User: An arginine sits on a strand beside a helical surface in my target, a cytotoxin from unclassified Candidatus Omnitrophota, possibly one domain of it. What does a nanobody need there?

Target: MIKRIILADPLKKKLKDKKALPQQVKEKFCWCIERLFENDNRPSLRNKKIQGTENYWEFSITMNYRCVYRKDQDTAFILEIGKHEDVF

Starting nanobody: QVQLVESGGRLVQTGGSLRLSCAASGDIDSGDMLGWFRQAPGKEREFVAAIFEILDSSYYADSVAGRFTISRDNAKNTVALQMNSLKPEDTAIYYCAADNVLTLSDQYRYWGQGTQVTVSS

The predicted pose of the binder on its target:
Amino acid sequence: MIKRIILADPLKKKLKDKKALPQQVKEKFCWCIERLFENDNRPSLRNKKIQGTENYWEFSITMNYRCVYRKDQDTAFILEIGKHEDVF
Amino acid sequence: QVQLVESGGRLVQTGGSLRLSCAASGDIDSGDMLGWFRQAPGKEREFVAAIFEILDSSYYADSVAGRFTISRDNAKNTVALQMNSLKPEDTAIYYCAADNVLTLSDQYRYWGQGTQVTVSS
């Protein structure tokens, strides 16, 4: 169960920027964060461990945007929000 | 280092309203989560309300939901707690707190000195 959430500094800048992310994505991200506090295994979150990593996870925010984070005990360190196609 | 100064605590009658204010100052990037906690005599400090400043999203303890509203002043560095429909059970010292970690526990890094709210019958 996640009790603490830390946002990476680049992500904080992205969230503050009016043009970096669509407003709908920011609003859905808040919803996803609340779900992480309740139960990080919730099916509607589509939370997936990234294959080949020890502690990295991802979930979809919308059809086109995903969030990557690192999980350590009860802490989630949110690393990035980006378009699915930007994994290049 | 962050300094937090609460104000607005006073004696009010049951059913009354009160607005608390918290002025934050300092040179630390630690204002991502701003919150209010309270402690009644002989009880543990408990979460009341918090705001995640970056997304302006608010969280409330069940005991105050619908009666209290947390808000941020557009002049910034000030957080307010509007308290309506006050009950004797709301009597406590109210503390302002700040951290750069999102949490609803009392593990905040910075704390004010507190302001006394007393609700009489």
């Amino acid at each position: 169960m996640i009790k603490r959430i830390i946002l990476a500094d680049p992500l904080k800048k992205k969230l503050k920027d009016k043009k970096a992310l669509p407003q709908q994505v920011k609003e859905k991200f808040c919803w996803c964060i609340e779900r992480l506090f309740e139960n990080d295994n919730r099916p509607s979150l589509r939370n997936k461990k990234i294959q080949g990593t020890e502690n990295y996870w991802e979930f979809s925010i919308t059809m086109n945007y995903r969030c990557v984070y690192r999980k350590d005990q009860d802490t989630a360190f949110i690393l990035e929000i980006g378009k699915h196609e930007d994994v290049f | 280092q962050v300094q937090l100064v609460e104000s607005g605590g006073r004696l009010v009658q049951t059913g009354g309203s009160l607005r608390l204010s918290c002025a934050a100052s300092g040179d630390i990037d630690s204002g991502d989560m701003l919150g209010w906690f309270r402690q009644a005599p002989g009880k543990e400090r408990e979460f009341v309300a918090a705001i995640f400043e970056i997304l302006d999203s608010s969280y409330y303890a069940d005991s105050v939901a619908g009666r209290f509203t947390i808000s941020r002043d557009n002049a910034k560095n000030t957080v307010a707690l509007q308290m309506n429909s006050l009950k004797p059970e709301d009597t406590a010292i109210y503390y302002c707190a700040a951290d750069n970690v999102l949490t609803l526990s009392d593990q905040y890094r910075y704390w004010g000195q507190g302001t006394q709210v007393t609700v009489s019958s």

Reply: Every structure and outcome here is computed, so the verdicts reflect predicted interfaces rather than experiments. Numbering runs sequentially along each chain, without an antibody scheme. Each mutant is compared with the working design, the best nanobody so far.

User: What about Val101Glu with Ser105Asn, in CDR3?

Reply: Val101 rests against target Arg4 and Ile6, while Ser105 has no lasting contact. The mutant scores far below the start and has no reliable pose. Glutamate may be too long here, though either change could be responsible.

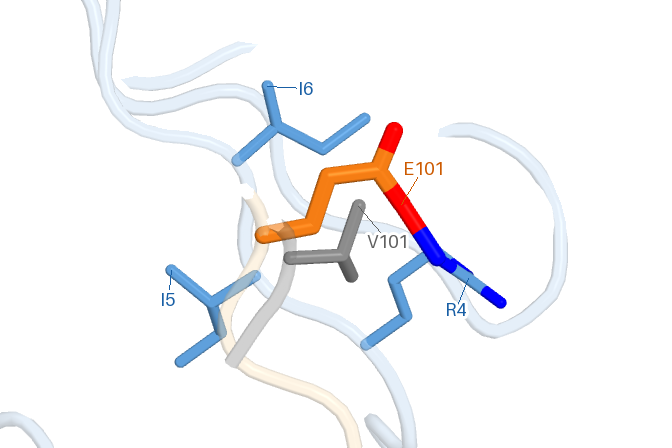
Val101Glu beside target Arg4 and Ile6, with the old side chain gray, the new one orange and target residues blue. The close-ups each come from a single predicted structure, whose polar contacts are dashed; a bond that most other predictions lack is treated as absent in the text.

User: And Ile54Val with Ser105Asn?

Reply: Ile54, in CDR2, lies against the target's helical Lys12, Leu15 and Lys16. Predicted affinity decreases, and the placement becomes uncertain. Valine, one carbon smaller, may cover that patch less well.

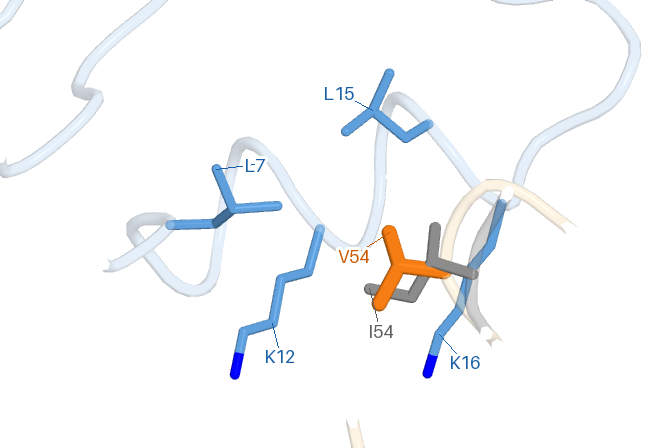
Ile54Val near target Lys12, Leu15 and Lys16.

User: Leu55Phe with Ser57Leu?

Reply: Both CDR2 residues touch target Cys30, and Leu55 also reaches Leu15 and Lys26. The pair is predicted to be deleterious. No clear pose emerges, perhaps because the added bulk crowds the helices.

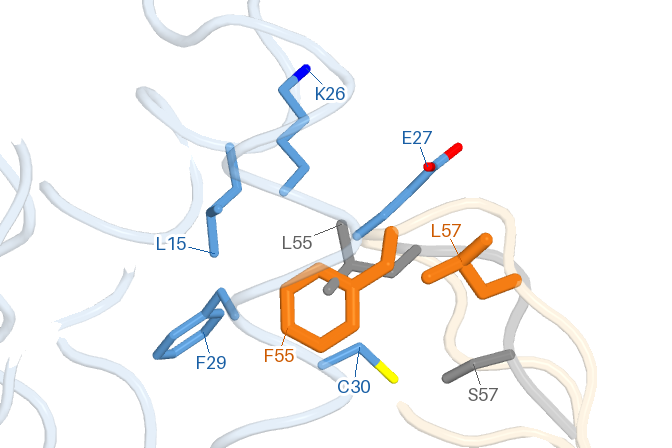
Leu55Phe and Ser57Leu near target Leu15, Lys26 and Cys30.

User: What do Tyr59Arg and Leu102Pro do?

Reply: Tyr59, in CDR2, meets target Glu34. Leu102, in CDR3, touches target Ile5, and their backbones share a hydrogen bond. The modelled interface deteriorates sharply, leaving no dependable pose. Proline lacks an amide hydrogen and may disrupt that backbone pairing.

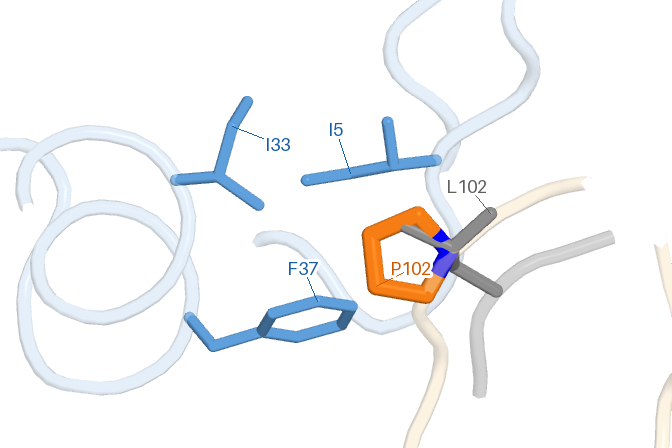
Leu102Pro near target Ile5, Ile33 and Phe37.

User: Ile54Val with Thr103Leu?

Reply: Ile54 covers the helical patch, while Thr103, in CDR3, hydrogen-bonds to the backbone of target Lys3 and touches Arg4. By the model, this mutant is less likely to bind. Its contacts are unresolved, but leucine has no hydroxyl to make threonine's bond.

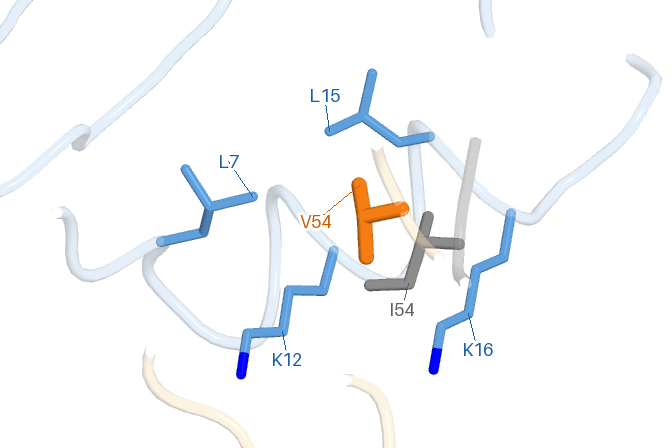
Ile54Val beside target Leu7, Lys12, Leu15 and Lys16.

User: Phe52His with Leu102Ile?

Reply: Phe52, in CDR2, contacts target Leu7, and Leu102 pairs with target Ile5. The modelled interface improves greatly, and this becomes the working design. Ile102 keeps both the bond and the packing with Ile5, adding target Leu7 and Phe37. His52 only grazes Leu7, while Leu55 loses target Leu15 and Tyr59 loses target Glu34. Isoleucine's branching favors a strand conformation and may suit this hydrophobic patch, but neither change is tested alone.

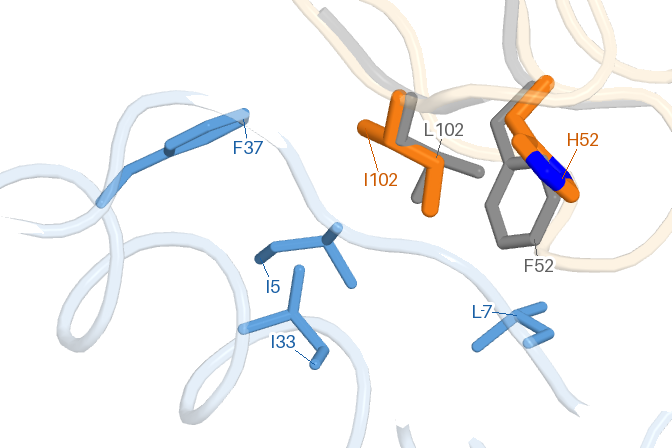
Leu102Ile and Phe52His with target Ile5, Leu7 and Phe37.

User: How about Ile102Tyr with Thr103Asp?

Reply: Ile102 sits among target Ile5, Leu7 and Phe37, and Thr103 bonds to target Lys3. Predicted affinity decreases steeply, with no trustworthy pose. Tyrosine may be oversized, and aspartate may be a poor partner for the target backbone.

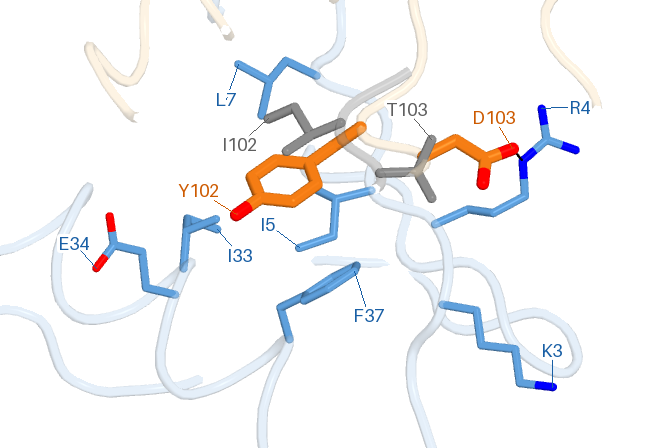
Ile102Tyr and Thr103Asp near target Lys3, Ile5 and Phe37.

User: And Ile102Tyr with Thr103Leu?

Reply: Starting from those same contacts, this mutant scores below the working design. Tyr102 keeps the backbone bond and touches target Ile5, Ile33 and Phe37, but loses Leu7. Leu103 merely brushes the target, without the Lys3 bond. Those losses seem to outweigh gains elsewhere, including a hydrogen bond from Tyr59 to target Glu34.

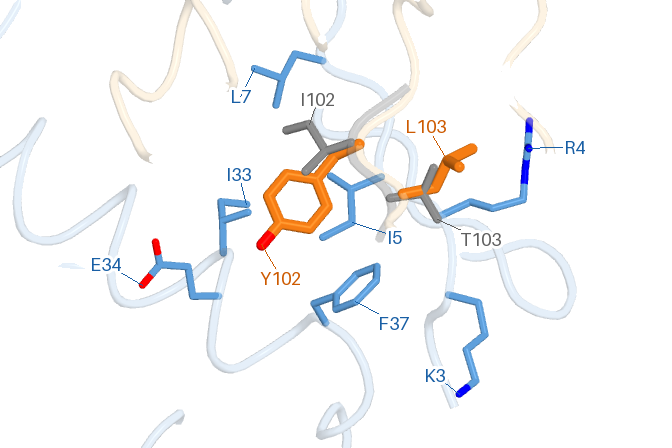
Ile102Tyr and Thr103Leu near target Lys3, Ile5, Ile33 and Phe37.

User: Asp29Gly with Val101Arg?

Reply: Asp29, in CDR1, has no stable contact, while Val101 lies on target Arg4 and Ile6. The pair is predicted to be strongly deleterious. Arg101 keeps both contacts but brings a positive charge close to Arg4, so repulsion is a likely cause.

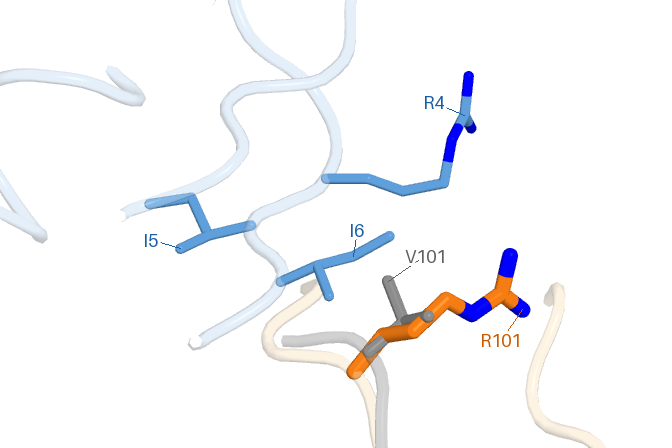
Val101Arg beside target Arg4 and Ile6.

User: Asp29Gln with Val101Asp?

Reply: Again, only Val101 has steady contacts, with target Arg4 and Ile6. Predicted affinity increases, and both changes join the working design. Asp101 retains that packing and forms a salt bridge with Arg4. The same arginine gains a bridge to binder Asp99, packing from Thr103 and a backbone hydrogen bond with Gln107. Gln29 makes no steady contact, so the short acid probably matters more. Given the earlier glutamate mutant, charge alone may not suffice.

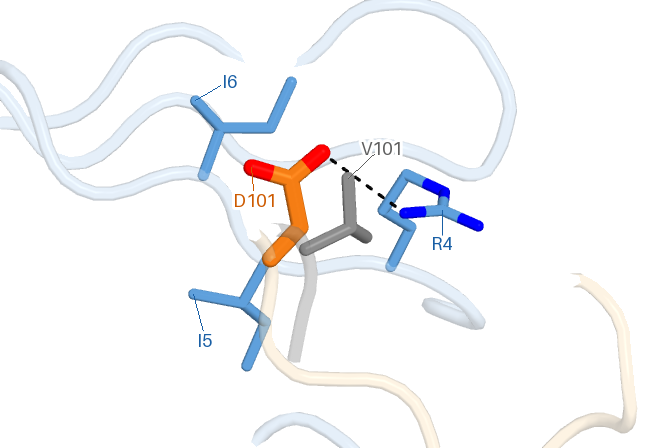
Val101Asp beside target Arg4 and Ile6.

User: What happens with Leu55Gly and Asp99Pro?

Reply: Leu55 now rests on target Phe29 and Cys30, and Asp99 bridges to target Arg4. The mutant scores far below the working design and cannot be placed reliably. Removing both a hydrophobic side chain and a charge plausibly weakens two parts of the interface.

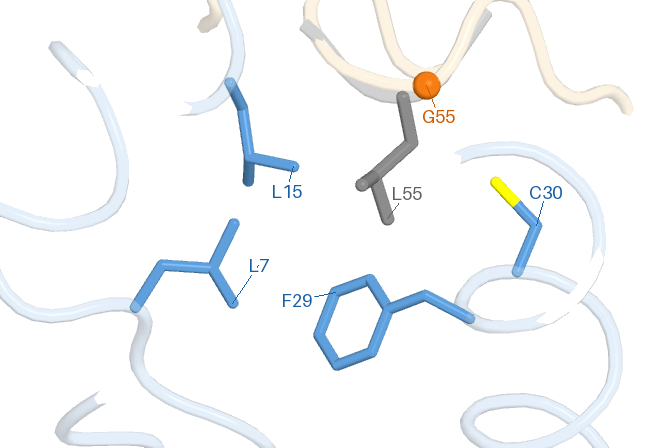
Leu55Gly, laid onto the earlier design's pose, near target Phe29 and Cys30.

User: Tyr59Ile with Thr103Ser?

Reply: Tyr59 again touches target Glu34, while Thr103 engages target Lys3 and Arg4. The modelled interface deteriorates badly, with no settled pose. Serine keeps a hydroxyl, so threonine's methyl group or tyrosine's ring may matter.

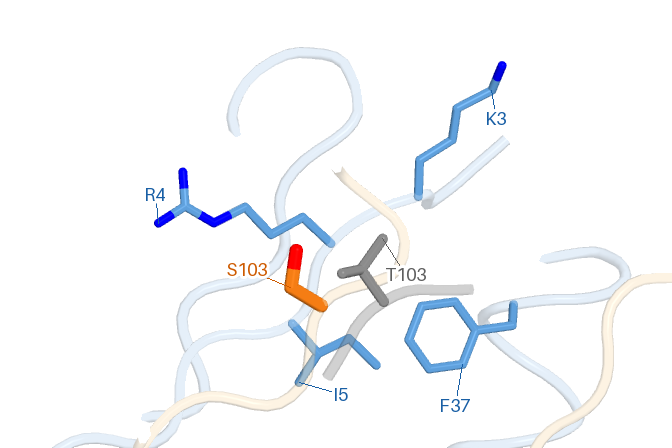
Thr103Ser near target Lys3 and Arg4.

User: Ile54Met with Asp101Tyr?

Reply: Ile54 contacts target Lys12, Leu15 and Lys16, and Asp101 pairs with target Arg4. By the model, binding is much less likely. The pose is uncertain, but tyrosine removes the charge, and flexible methionine may fit less snugly.

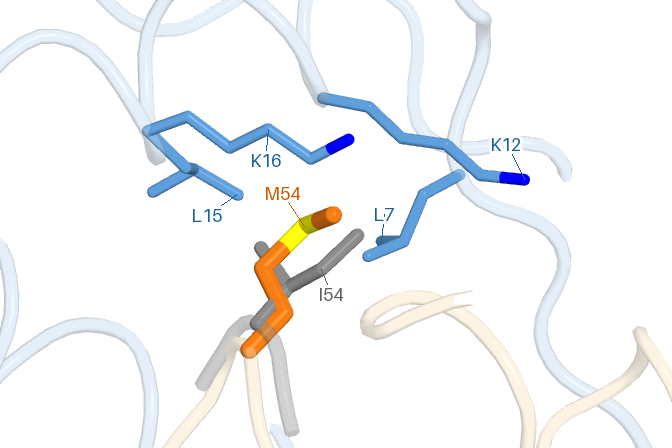
Ile54Met near target Lys12, Leu15 and Lys16.

User: Ile54Ala with Asp99His?

Reply: Ile54 covers the same patch, and Asp99 is the other acid at target Arg4. Predicted affinity decreases markedly, and no firm pose remains. Lost packing and a lost salt bridge could both contribute.

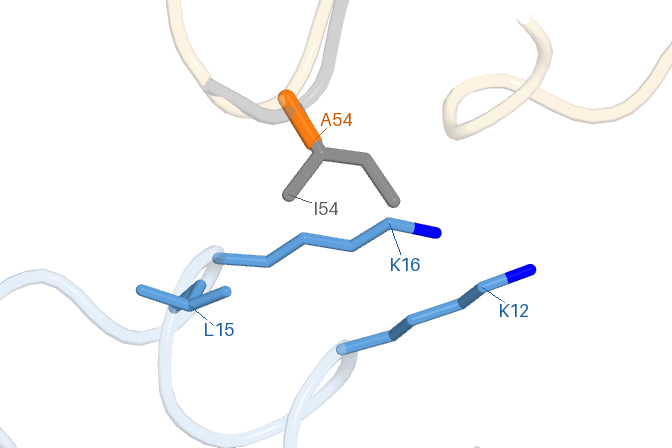
Ile54Ala, overlaid on the earlier design's pose, near target Lys12, Leu15 and Lys16.

User: Asp101Phe with Leu104Met?

Reply: Asp101 meets target Arg4 and Ile6, whereas Leu104 only skims target Lys3. This mutant scores far below the working design. Its contacts are unclear, though losing the acid seems the likelier cause.

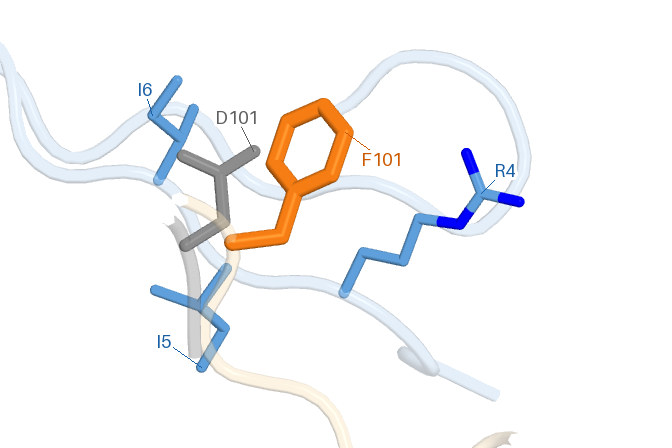
Asp101Phe beside target Arg4 and Ile6.

User: Asn100Ile with Asp101Leu?

Reply: Asn100 hardly reaches target Lys12, while Asp101 bridges to target Arg4. The changes are predicted to be highly deleterious, yielding no credible pose. Leucine resembles aspartate in shape, which suggests that the charge matters, although Asn100Ile may contribute.

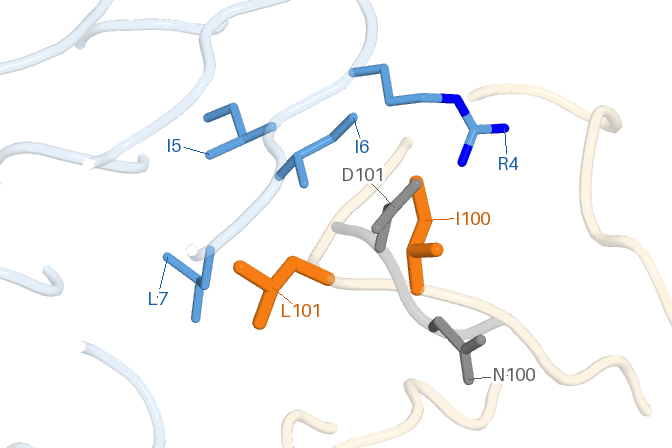
Asp101Leu and Asn100Ile, laid onto the earlier design's pose, near target Arg4 and Ile6.

User: Ile102Ser with Gln107Gly?

Reply: Ile102 nestles against target Ile5, Leu7 and Phe37, and Gln107 has a backbone hydrogen bond with target Arg4. The modelled interface deteriorates severely, and the placement is unresolved. Small, polar serine probably leaves the hydrophobic patch uncovered, and glycine may loosen the loop.

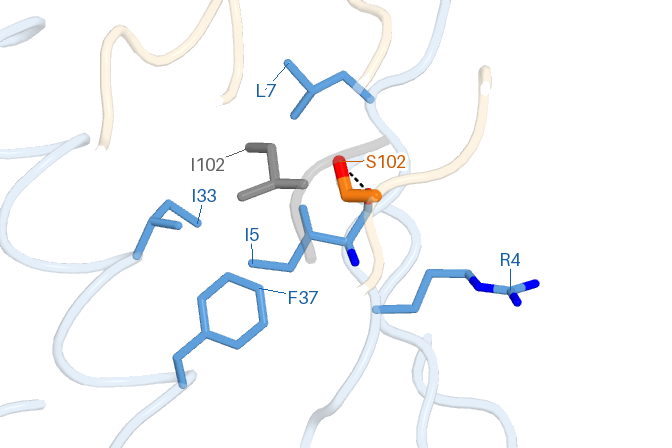
Ile102Ser near target Ile5, Leu7 and Phe37.

User: Leu55Trp with Thr103Trp?

Reply: Leu55 touches target Phe29 and Cys30, while Thr103 meets target Lys3 and Arg4. The model finds this mutant far less likely to bind and gives no convincing pose. The large rings may not fit, and threonine's hydroxyl is gone.

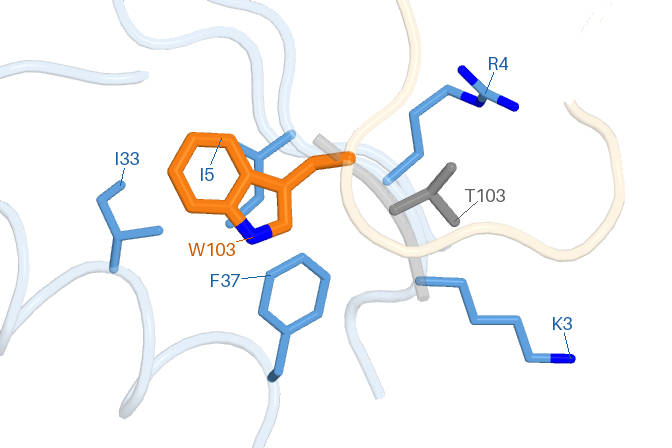
Thr103Trp, overlaid on the earlier design's pose, near target Lys3, Arg4 and Phe37.

User: Which design is best overall?

Reply: The one carrying Asp29Gln, Phe52His, Val101Asp and Leu102Ile. It scores far above the start, with moderate confidence in its predicted interface.

Final nanobody: QVQLVESGGRLVQTGGSLRLSCAASGDIQSGDMLGWFRQAPGKEREFVAAIHEILDSSYYADSVAGRFTISRDNAKNTVALQMNSLKPEDTAIYYCAADNDITLSDQYRYWGQGTQVTVSS

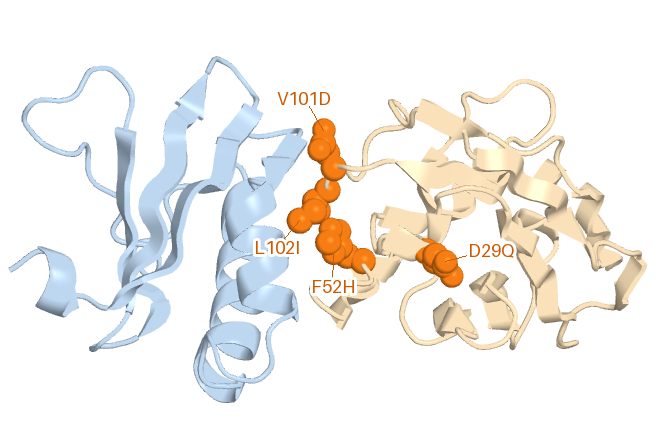
The final complex, with the target pale blue, the binder pale orange and the changed side chains as orange spheres.

User: So what does this target want from a binder?

Reply: The predictions favor a CDR3 that pairs with the target strand and offers short acids, Asp99 and Asp101, to target Arg4. They favor branched, hydrophobic Ile102 against target Ile5, Leu7 and Phe37, with Thr103 bonding to the backbone of target Lys3 and Gln107 supporting the Arg4 contact.

On the target's helices, they favor medium-sized aliphatic side chains at binder positions 54 and 55, with Tyr59 against target Glu34 and Asp32 forming a salt bridge to target Lys12.

They disfavor positive or long side chains at binder position 101, proline, serine or tyrosine at 102, shrinking 54, aromatic bulk at 55, and replacing Asp99 or Thr103. Because the changes come in pairs, each single-position preference remains an inference.